Side-chain swaps in a nanobody designed against GanB

The target is arabinogalactan endo-beta-1,4-galactanase (GanB) from Cellvibrio japonicus.

Target sequence: NTGVADNTPFYVGADLSYVNEMESCGATYRDQGKKVDPFQLFADKGADLVRVRLWHNATWTKYSDLKDVSKTLKRAKNAGMKTLLDFHYSDTWTDPEKQFIPKAWAHITDTKELAKALYDYTTDTLASLDQQQLLPNLVQVGNETNIEILQAEDTLVHGIPNWQRNATLLNSGVNAVRDYSKKTGKPIQVVLHIAQPENALWWFKQAKENGVIDYDVIGLSYYPQWSEYSLPQLPDAIAELQNTYHKPVMIVETAYPWTLHNFDQAGNVLGEKAVQPEFPASPRGQLTYLLTLTQLVKSAGGMGVIYWEPAWVSTRCRTLWGKGSHWENASFFDATRKNNALPAFLFFKADYQASAQAE

Starting nanobody, numbered sequentially: EVQLVESGGGLVQPGGSLTLSCAASGFTVDHQWLAWYRQAPGKKRELVAGIYGGGKTYYMDSVKGRFTISRDNAKNSVYLQMNSLRAEDTAVYYCARETYARLGYDTFQHWGQGTLVTVSS

Predicted complex (target, then binder):
């Protein structure tokens, strides 16, 4: 598919996986002092894509299961936004260092049987959402799969990846999406997602060598603090990925602090080390970071930018890491003004220019 | 199980050189984010040098131009070449694996046992 540069929409989106939980914890969201529905607010401000994580069967929480995800997808669709469903293929967070097999599949040691379980789960999930008129526009087969999905115990972060197994499992998830789309005639784009550009350059080479080629979008997490690519250098990595694999790159996660102040007992993930010299930790700095990043991505021929959890505000509820939010200083809502909207919302409607080379 | 074993420390005169080695087992050093830290008696452990998964290196200001971090995938090892050593470089040196996970609940920064470097006239 060579249509990456032609007629491909450029997405400006948000991961809103926490909204239902935060509201159940008493959170309200405001714009210009007035209470608003956050999904409608994002849409009104120009967001066009909502990303949401799905866990297989996380018994430690009532959220990010299919019921909660369906509610998020319905709210996004009702507000007029497209959706990206982010399969974690685990009962908990997946990230570059952990990809735990769901408990229900823990007894499966044969790779082909595990691939069938993954295929069936992916198909059944899509069918269930489709019956509700909630079929996503894009699907991630895994989240930050820097090592491997459904990680076997002997290949955890501390072991050596088994790429024959990894490719079998990845292709099974991709095929589930492709087969569903073909059967129903409803298009779904497939995203493979790696944290940080330097890791993606290595990972996609391994994936291609092992027969993982039938996907549509290269998804990246980009956080300057954790990447060897500075923001001005990021277009080089994007260009290399796109030129080598002929797939558009989308930034599916990024964030930047609007303050270094902590408003609750939960320590914030993005502290002083997250701050770049060009962008102070202030509401204007957060906005300027996003404008700069998004312009660079657009100029490089990329497919879009999704901000991670701009609505994960401070509440009295507990997460896996304690009471409060570890992200309120990176949200788009001002904790000092009853979660009133911050200037960062302007990033969705800014007029980003394609480069002469991408045109 | 992940293990990092440092070696190559010792007593050296100011202006001298040492090469520290870090042998990894339980994971491959290829495309991993690795760093050297040091801790002098009574002081906080401080970053000395690091190498990202893509190969870009970085150094604390006081060692730039004198120290070089490198990786050897064939030997599954990371090295710190230390030249023009000074008394203030005296410390226990630790090899560490850094993390790309932002919301990990496991502590993934794995450390070795350390190797002592003494720079003394």
């Amino acid at each position: 598919n060579t249509g990456v540069a032609d007629n491909t929409p450029f997405y400006v989106g948000a991961d809103l996986s926490y909204v239902n939980e935060m509201e159940s914890c008493g959170a309200t969201y405001r714009d210009q002092g007035k209470k608003v529905d956050p999904f409608q607010l994002f849409a009104d401000k120009g967001a066009d894509l909502v990303r949401v994580r799905l866990w297989h069967n996380a018994t430690w929480t009532k959220y990010s299961d299919l019921k909660d995800v369906s509610k998020t997808l319905k709210r996004a669709k009702n507000a007029g936004m497209k959706t990206l469903l982010d399969f974690h293929y685990s009962d908990t967070w997946t990230d570059p260092e952990k990809q735990f097999i769901p408990k229900a599949w823990a007894h499966i040691t044969d790779t082909k049987e595990l691939a069938k379980a993954l295929y069936d789960y992916t198909t059944d999930t899509l069918a269930s959402l489709d019956q509700q008129q909630l079929l996503p526009n894009l699907v991630q087969v895994g989240n930050e799969t820097n090592i491997e999905i459904l990680q076997a115990e002997d290949t955890l972060v501390h072991g050596i990846p088994n790429w024959q197994r990894n490719a079998t499992l990845l292709n099974s998830g991709v095929n589930a999406v492709r087969d569903y789309s073909k059967k129903t005639g409803k298009p779904i784009q497939v995203v493979l997602h790696i944290a940080q550009p330097e890791n993606a350059l290595w990972w996609f080479k391994q994936a291609k060598e092992n027969g993982v080629i039938d996907y549509d979008v290269i998804g990246l997490s980009y956080y300057p603090q954790w990447s060897e690519y500075s923001l001005p250098q990021l277009p080089d990595a994007i260009a290399e990925l796109q030129n080598t694999y002929h797939k558009p790159v989308m930034i599916v996660e990024t964030a930047y602090p609007w303050t270094l102040h902590n408003f609750d007992q939960a320590g914030n993930v993005l502290g002083e080390k997250a701050v770049q010299p060009e962008f102070p930790a202030s509401p204007r700095g957060q906005l300027t970071y996003l404008l700069t990043l998004t312009q660079l991505v657009k100029s490089a021929g990329g497919m879009g930018v999704i901000y991670w959890e701009p609505a994960w505000v401070s509440t009295r509820c507990r997460t896996l890491w304690g009471k409060g939010s570890h992200w309120e200083n990176a949200s788009f809502f001002d904790a000092t003004r009853k979660n009133n909207a911050l200037p960062a919302f302007l990033f969705f409607k800014a007029d980003y220019q394609a480069s002469a080379q991408a045109e | 199980e992940v293990q990092l074993v440092e070696s190559g420390g010792g007593l050296v005169q100011p202006g001298g050189s040492l090469t520290l080695s870090c042998a990894a087992s339980g994971f491959t050093v290829d495309h991993q984010w690795l760093a050297w830290y040091r801790q002098a008696p009574g002081k906080k452990r401080e970053l000395v040098a690091g190498i990202y998964g893509g190969g870009k290196t970085y150094y604390m200001d006081s060692v730039k131009g004198r120290f070089t971090i490198s990786r050897d995938n064939a030997k599954n090892s990371v090295y710190l070449q230390m030249n023009s050593l000074r008394a203030e470089d005296t410390a226990v040196y630790y090899c560490a694996r850094e993390t790309y996970a932002r919301l990990g609940y496991d502590t993934f920064q794995h450390w070795g046992q350390g190797t002592l470097v003494t720079v003394s006239s």

All structures and outcomes here are computed predictions, and none is measured in an experiment.

Round 1 makes the swap L103Y in the binder's CDR3, and predicted affinity increases. The starting design has no reliable placement on the target, whereas the variant settles with Y103 against target D95, W308 and W321. A broad aromatic ring probably suits the tryptophans better than branched leucine does. This variant becomes the parent, the best design so far and the basis for further swaps.

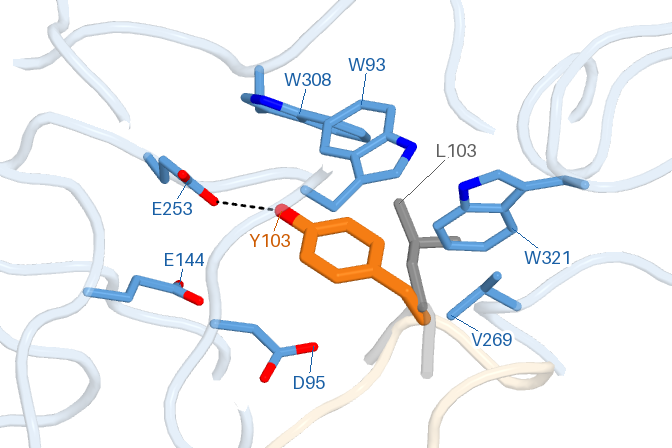
L103Y near target D95, W308 and W321, with the old side chain gray, the new one orange and target residues blue. The close-ups each come from a single predicted structure, whose polar contacts are dashed; a bond that most other predictions lack is treated as absent in the text.

Round 2 tries R102H in CDR3, and predicted affinity decreases sharply. In the parent, R102 forms salt bridges with target E144 and E253, hydrogen-bonds to Y223, and lies against Y223 and W226. The variant cannot be placed with confidence. Histidine is shorter and mostly neutral, so it likely cannot pair with these acids as arginine does.

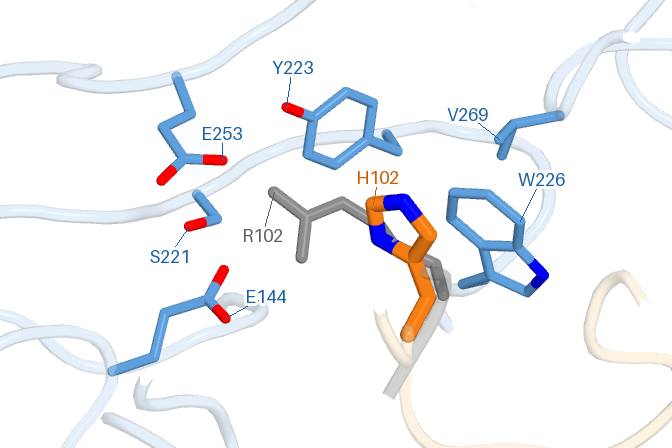
R102H among target E144, Y223, W226 and E253.

In round 3, the CDR2 swap G53T decreases predicted affinity. G53 only grazes target E228, while T53 hydrogen-bonds to target N199, but the binder shifts. It picks up contacts with target H158 and I160 while losing those of binder W33, T99 and Y100 with target W226, E97 and E198, respectively. The losses appear to outweigh the gains, and the parent stays.

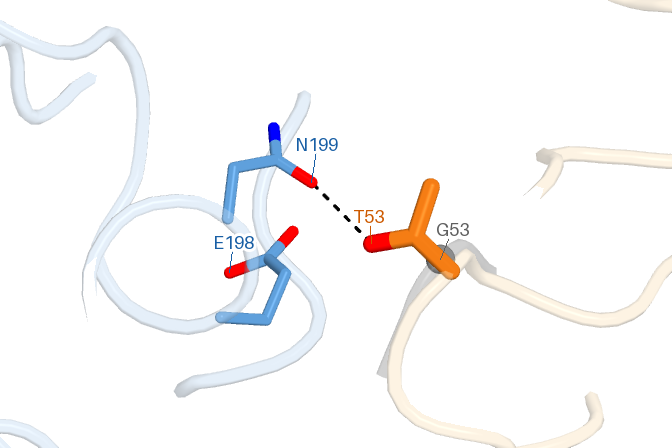
G53T beside target E198 and N199.

Round 4 tests Y103V, which brings a large decrease in predicted affinity. The parent's tyrosine rests against target D95, W308 and W321, but with valine no dependable binding mode emerges. Hydrophobic character alone seems insufficient here, consistent with the poorer showing of leucine.

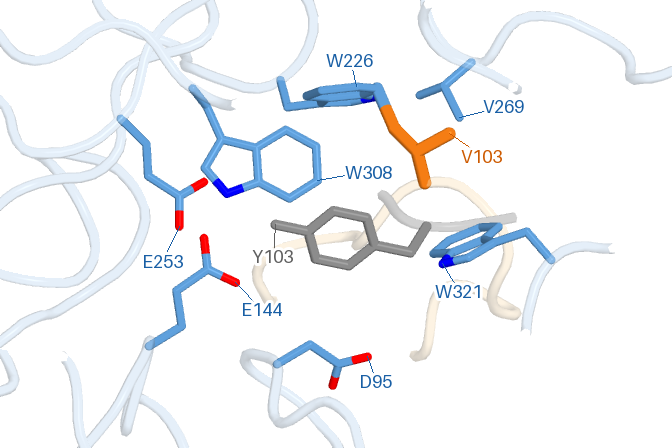
Y103V near target D95, W308 and W321.

With Y103T in round 5, predicted affinity decreases steeply. Threonine offers a hydroxyl, as tyrosine does, but has no ring to lay against target W308 and W321, and the binder's placement becomes uncertain. This suggests that the position needs tyrosine's reach and flat surface, and Y103 is kept.

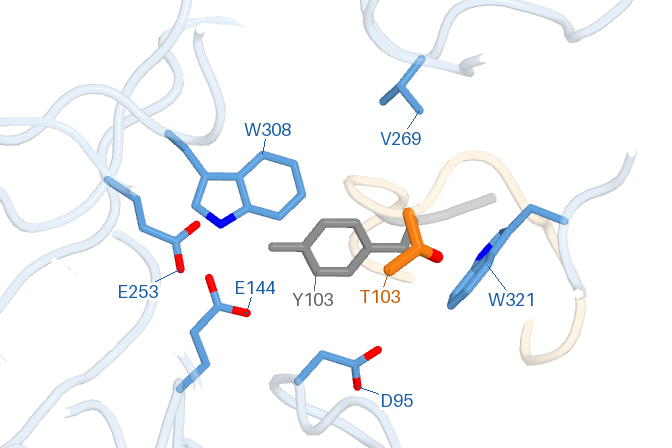
Y103T with target D95, W308 and W321 around it.

Round 6 introduces H31W in CDR1, and the decrease in predicted affinity is large. Binder H31 sits against target W202, whereas the variant yields no trustworthy complex. The bulkier indole may not fit where histidine does, although there are no reliable new contacts to confirm this.

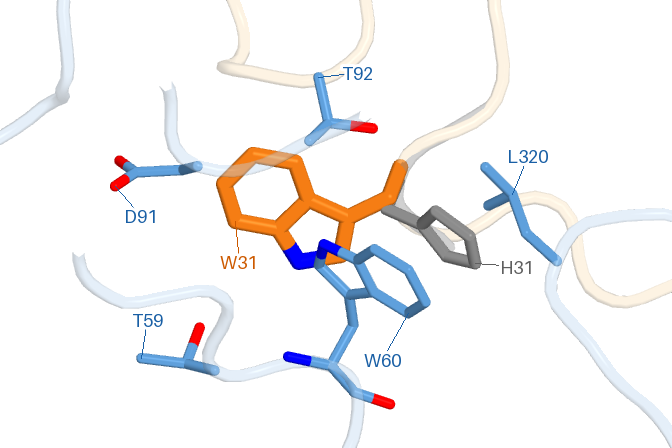
H31W, with the old binder overlaid on the new pose, near target T59, W60 and L320.

Round 7 makes the swap G53S in CDR2, and predicted affinity increases. In place of glycine's glancing contact with target E228, serine hydrogen-bonds to target N199, and binder K56 gains a hydrogen bond to target Q233. Threonine also reaches N199, so that bond alone cannot explain the result. Lacking the extra methyl group, serine plausibly makes it without displacing the binder. S53 joins Y103 in the parent.

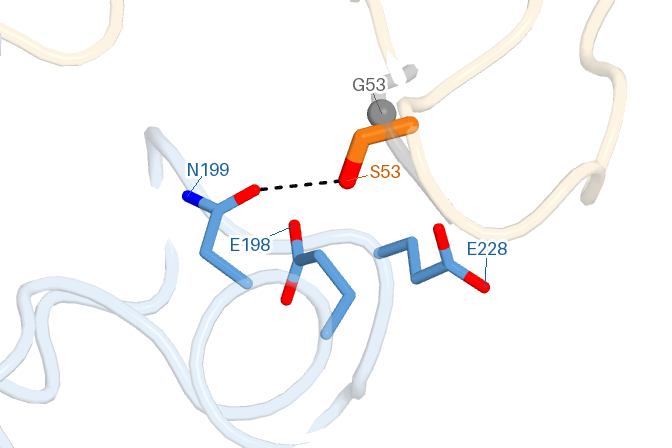
G53S beside target E198, N199 and E228.

In round 8, R102F greatly decreases predicted affinity. The parent's arginine bridges to target E144 and E253 while lying along Y223 and W226, and the variant has no well-defined pose. Phenylalanine could in principle suit the aromatic neighbors, but it offers the acids nothing, which points to a need for positive charge.

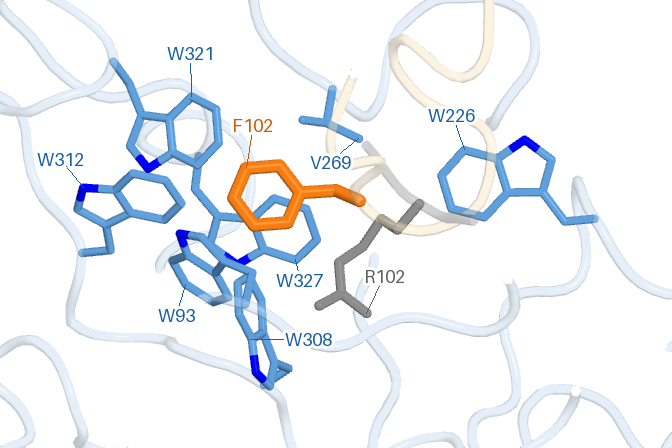
R102F near target W226, W308 and W321.

Round 9 tests Y100F in CDR3, and predicted affinity decreases markedly. Binder Y100 fits against target P96, Q196, E198 and N199 and hydrogen-bonds to E198. The swap removes only the hydroxyl, yet the binder no longer docks convincingly. The hydroxyl's hydrogen bonding likely anchors the ring in this largely polar patch.

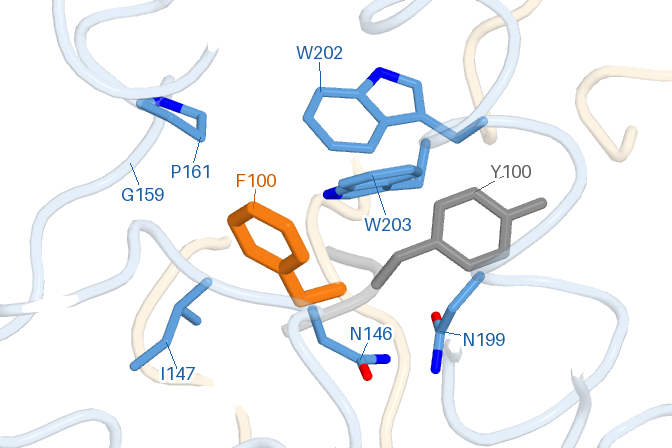
Y100F, with the old binder overlaid on the new pose, near target N199, W202 and W203.

Round 10 combines A101N and Y103K in CDR3, and together they strongly decrease predicted affinity. In the current parent, A101 touches target E97 and Y103 leans on target W321, but the variant has no credible placement. Lysine gives up the aromatic ring and asparagine may crowd a small site, though this round cannot separate the two effects. Neither swap is kept.

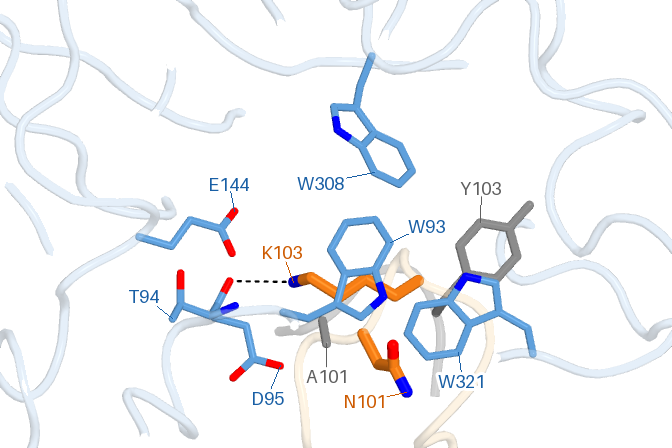
A101N and Y103K, with the old binder overlaid on the new pose, near target D95, W308 and W321.

Round 11 pairs A101S with F108Y in CDR3, and predicted affinity increases. S101 keeps alanine's contact with target E97 and adds a hydrogen bond to target D95. Y108 lies against target E97 and K98, which F108 hardly reaches, and binder Y100 gains contact with target W226. Each swap adds a hydroxyl beside a charged target loop, a plausible match, but neither can be credited alone. Both pass into the parent.

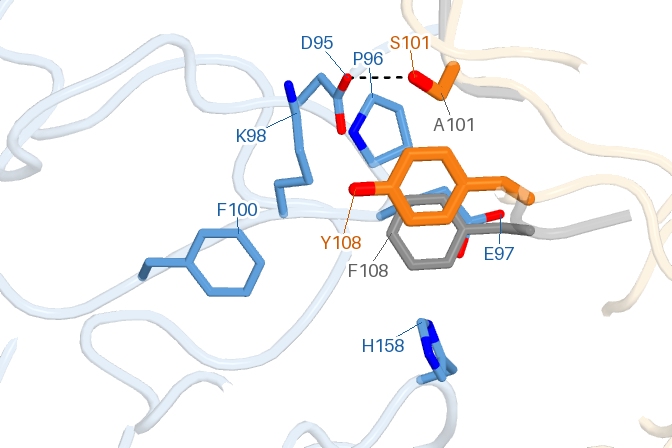
A101S and F108Y beside target D95, E97 and K98.

Round 12 puts Y52R into CDR2, with a large decrease in predicted affinity. Binder Y52 rests on target S227 and E228, and with arginine the pose is unresolved. Although E228 could offer a charge partner, the packing of the ring appears to matter more.

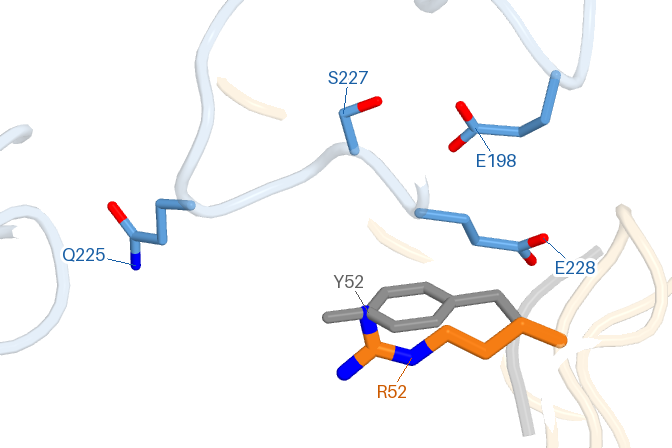
Y52R next to target S227 and E228.

With R102W in round 13, predicted affinity decreases sharply. The swap removes the charge that pairs with target E144 and E253 and the group that hydrogen-bonds to Y223, and no reliable arrangement results. Histidine, phenylalanine and tryptophan all fare poorly, suggesting that a ring, small or large, cannot replace arginine's long, charged side chain.

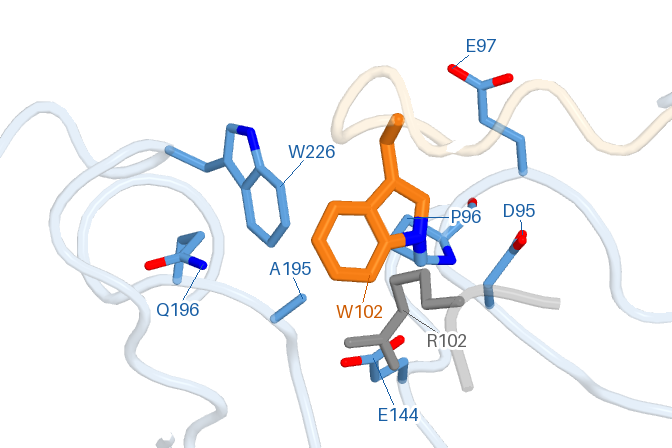
R102W, with the old binder overlaid on the new pose, near target D95, E144 and W226.

Round 14 tries S101N, and predicted affinity decreases greatly. Serine's hydrogen bond to target D95 and contact with E97 give way to faint contact with target W226 and V269. New interactions appear with target W93, H158 and N199, but binder K56, T99 and Y100 lose their hydrogen bonds to target Q233, E97 and E198, respectively. Asparagine seems too large for the site, which also fits round 10. The parent retains S101.

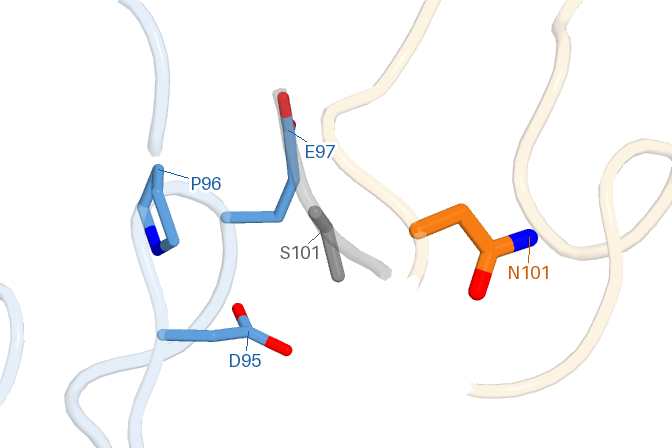
S101N near target D95, P96 and E97.

The best design overall is the round 11 variant, carrying G53S, A101S, L103Y and F108Y. Its predicted affinity is far above that of the start, and its interface is modelled with moderate confidence.

Final sequence: EVQLVESGGGLVQPGGSLTLSCAASGFTVDHQWLAWYRQAPGKKRELVAGIYSGGKTYYMDSVKGRFTISRDNAKNSVYLQMNSLRAEDTAVYYCARETYSRYGYDTYQHWGQGTLVTVSS

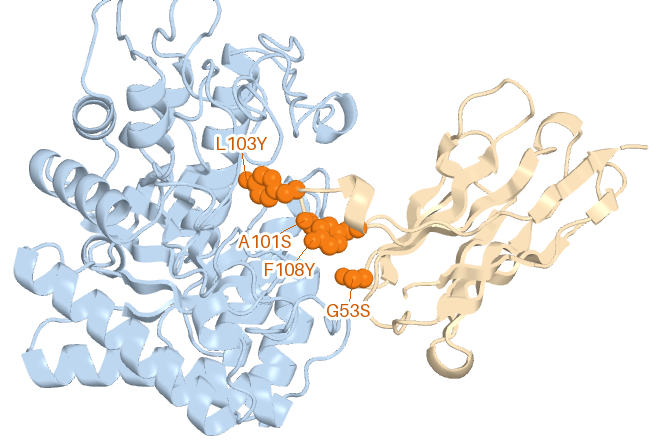
The final complex, with the target pale blue, the binder pale orange and side chains that differ from the start as orange spheres.

For this target, the predictions favor a CDR3 that matches a mixed acidic and aromatic surface. That means arginine at 102 for target E144 and E253, tyrosine at 103 for target W321, and tyrosine at 100 with its hydroxyl for target E198. Binder S101 and Y108 are favored as a pair along the target loop from D95 to K98, where binder R97 and T99, both untested, also engage target E97. Outside CDR3, the preferred residues are H31 against target W202, Y52 against target S227 and E228, and a small serine at 53 bonding to target N199. The predictions disfavor rings at 102, non-aromatic residues at 103, phenylalanine at 100, arginine at 52, and further bulk at 31, 53 or 101.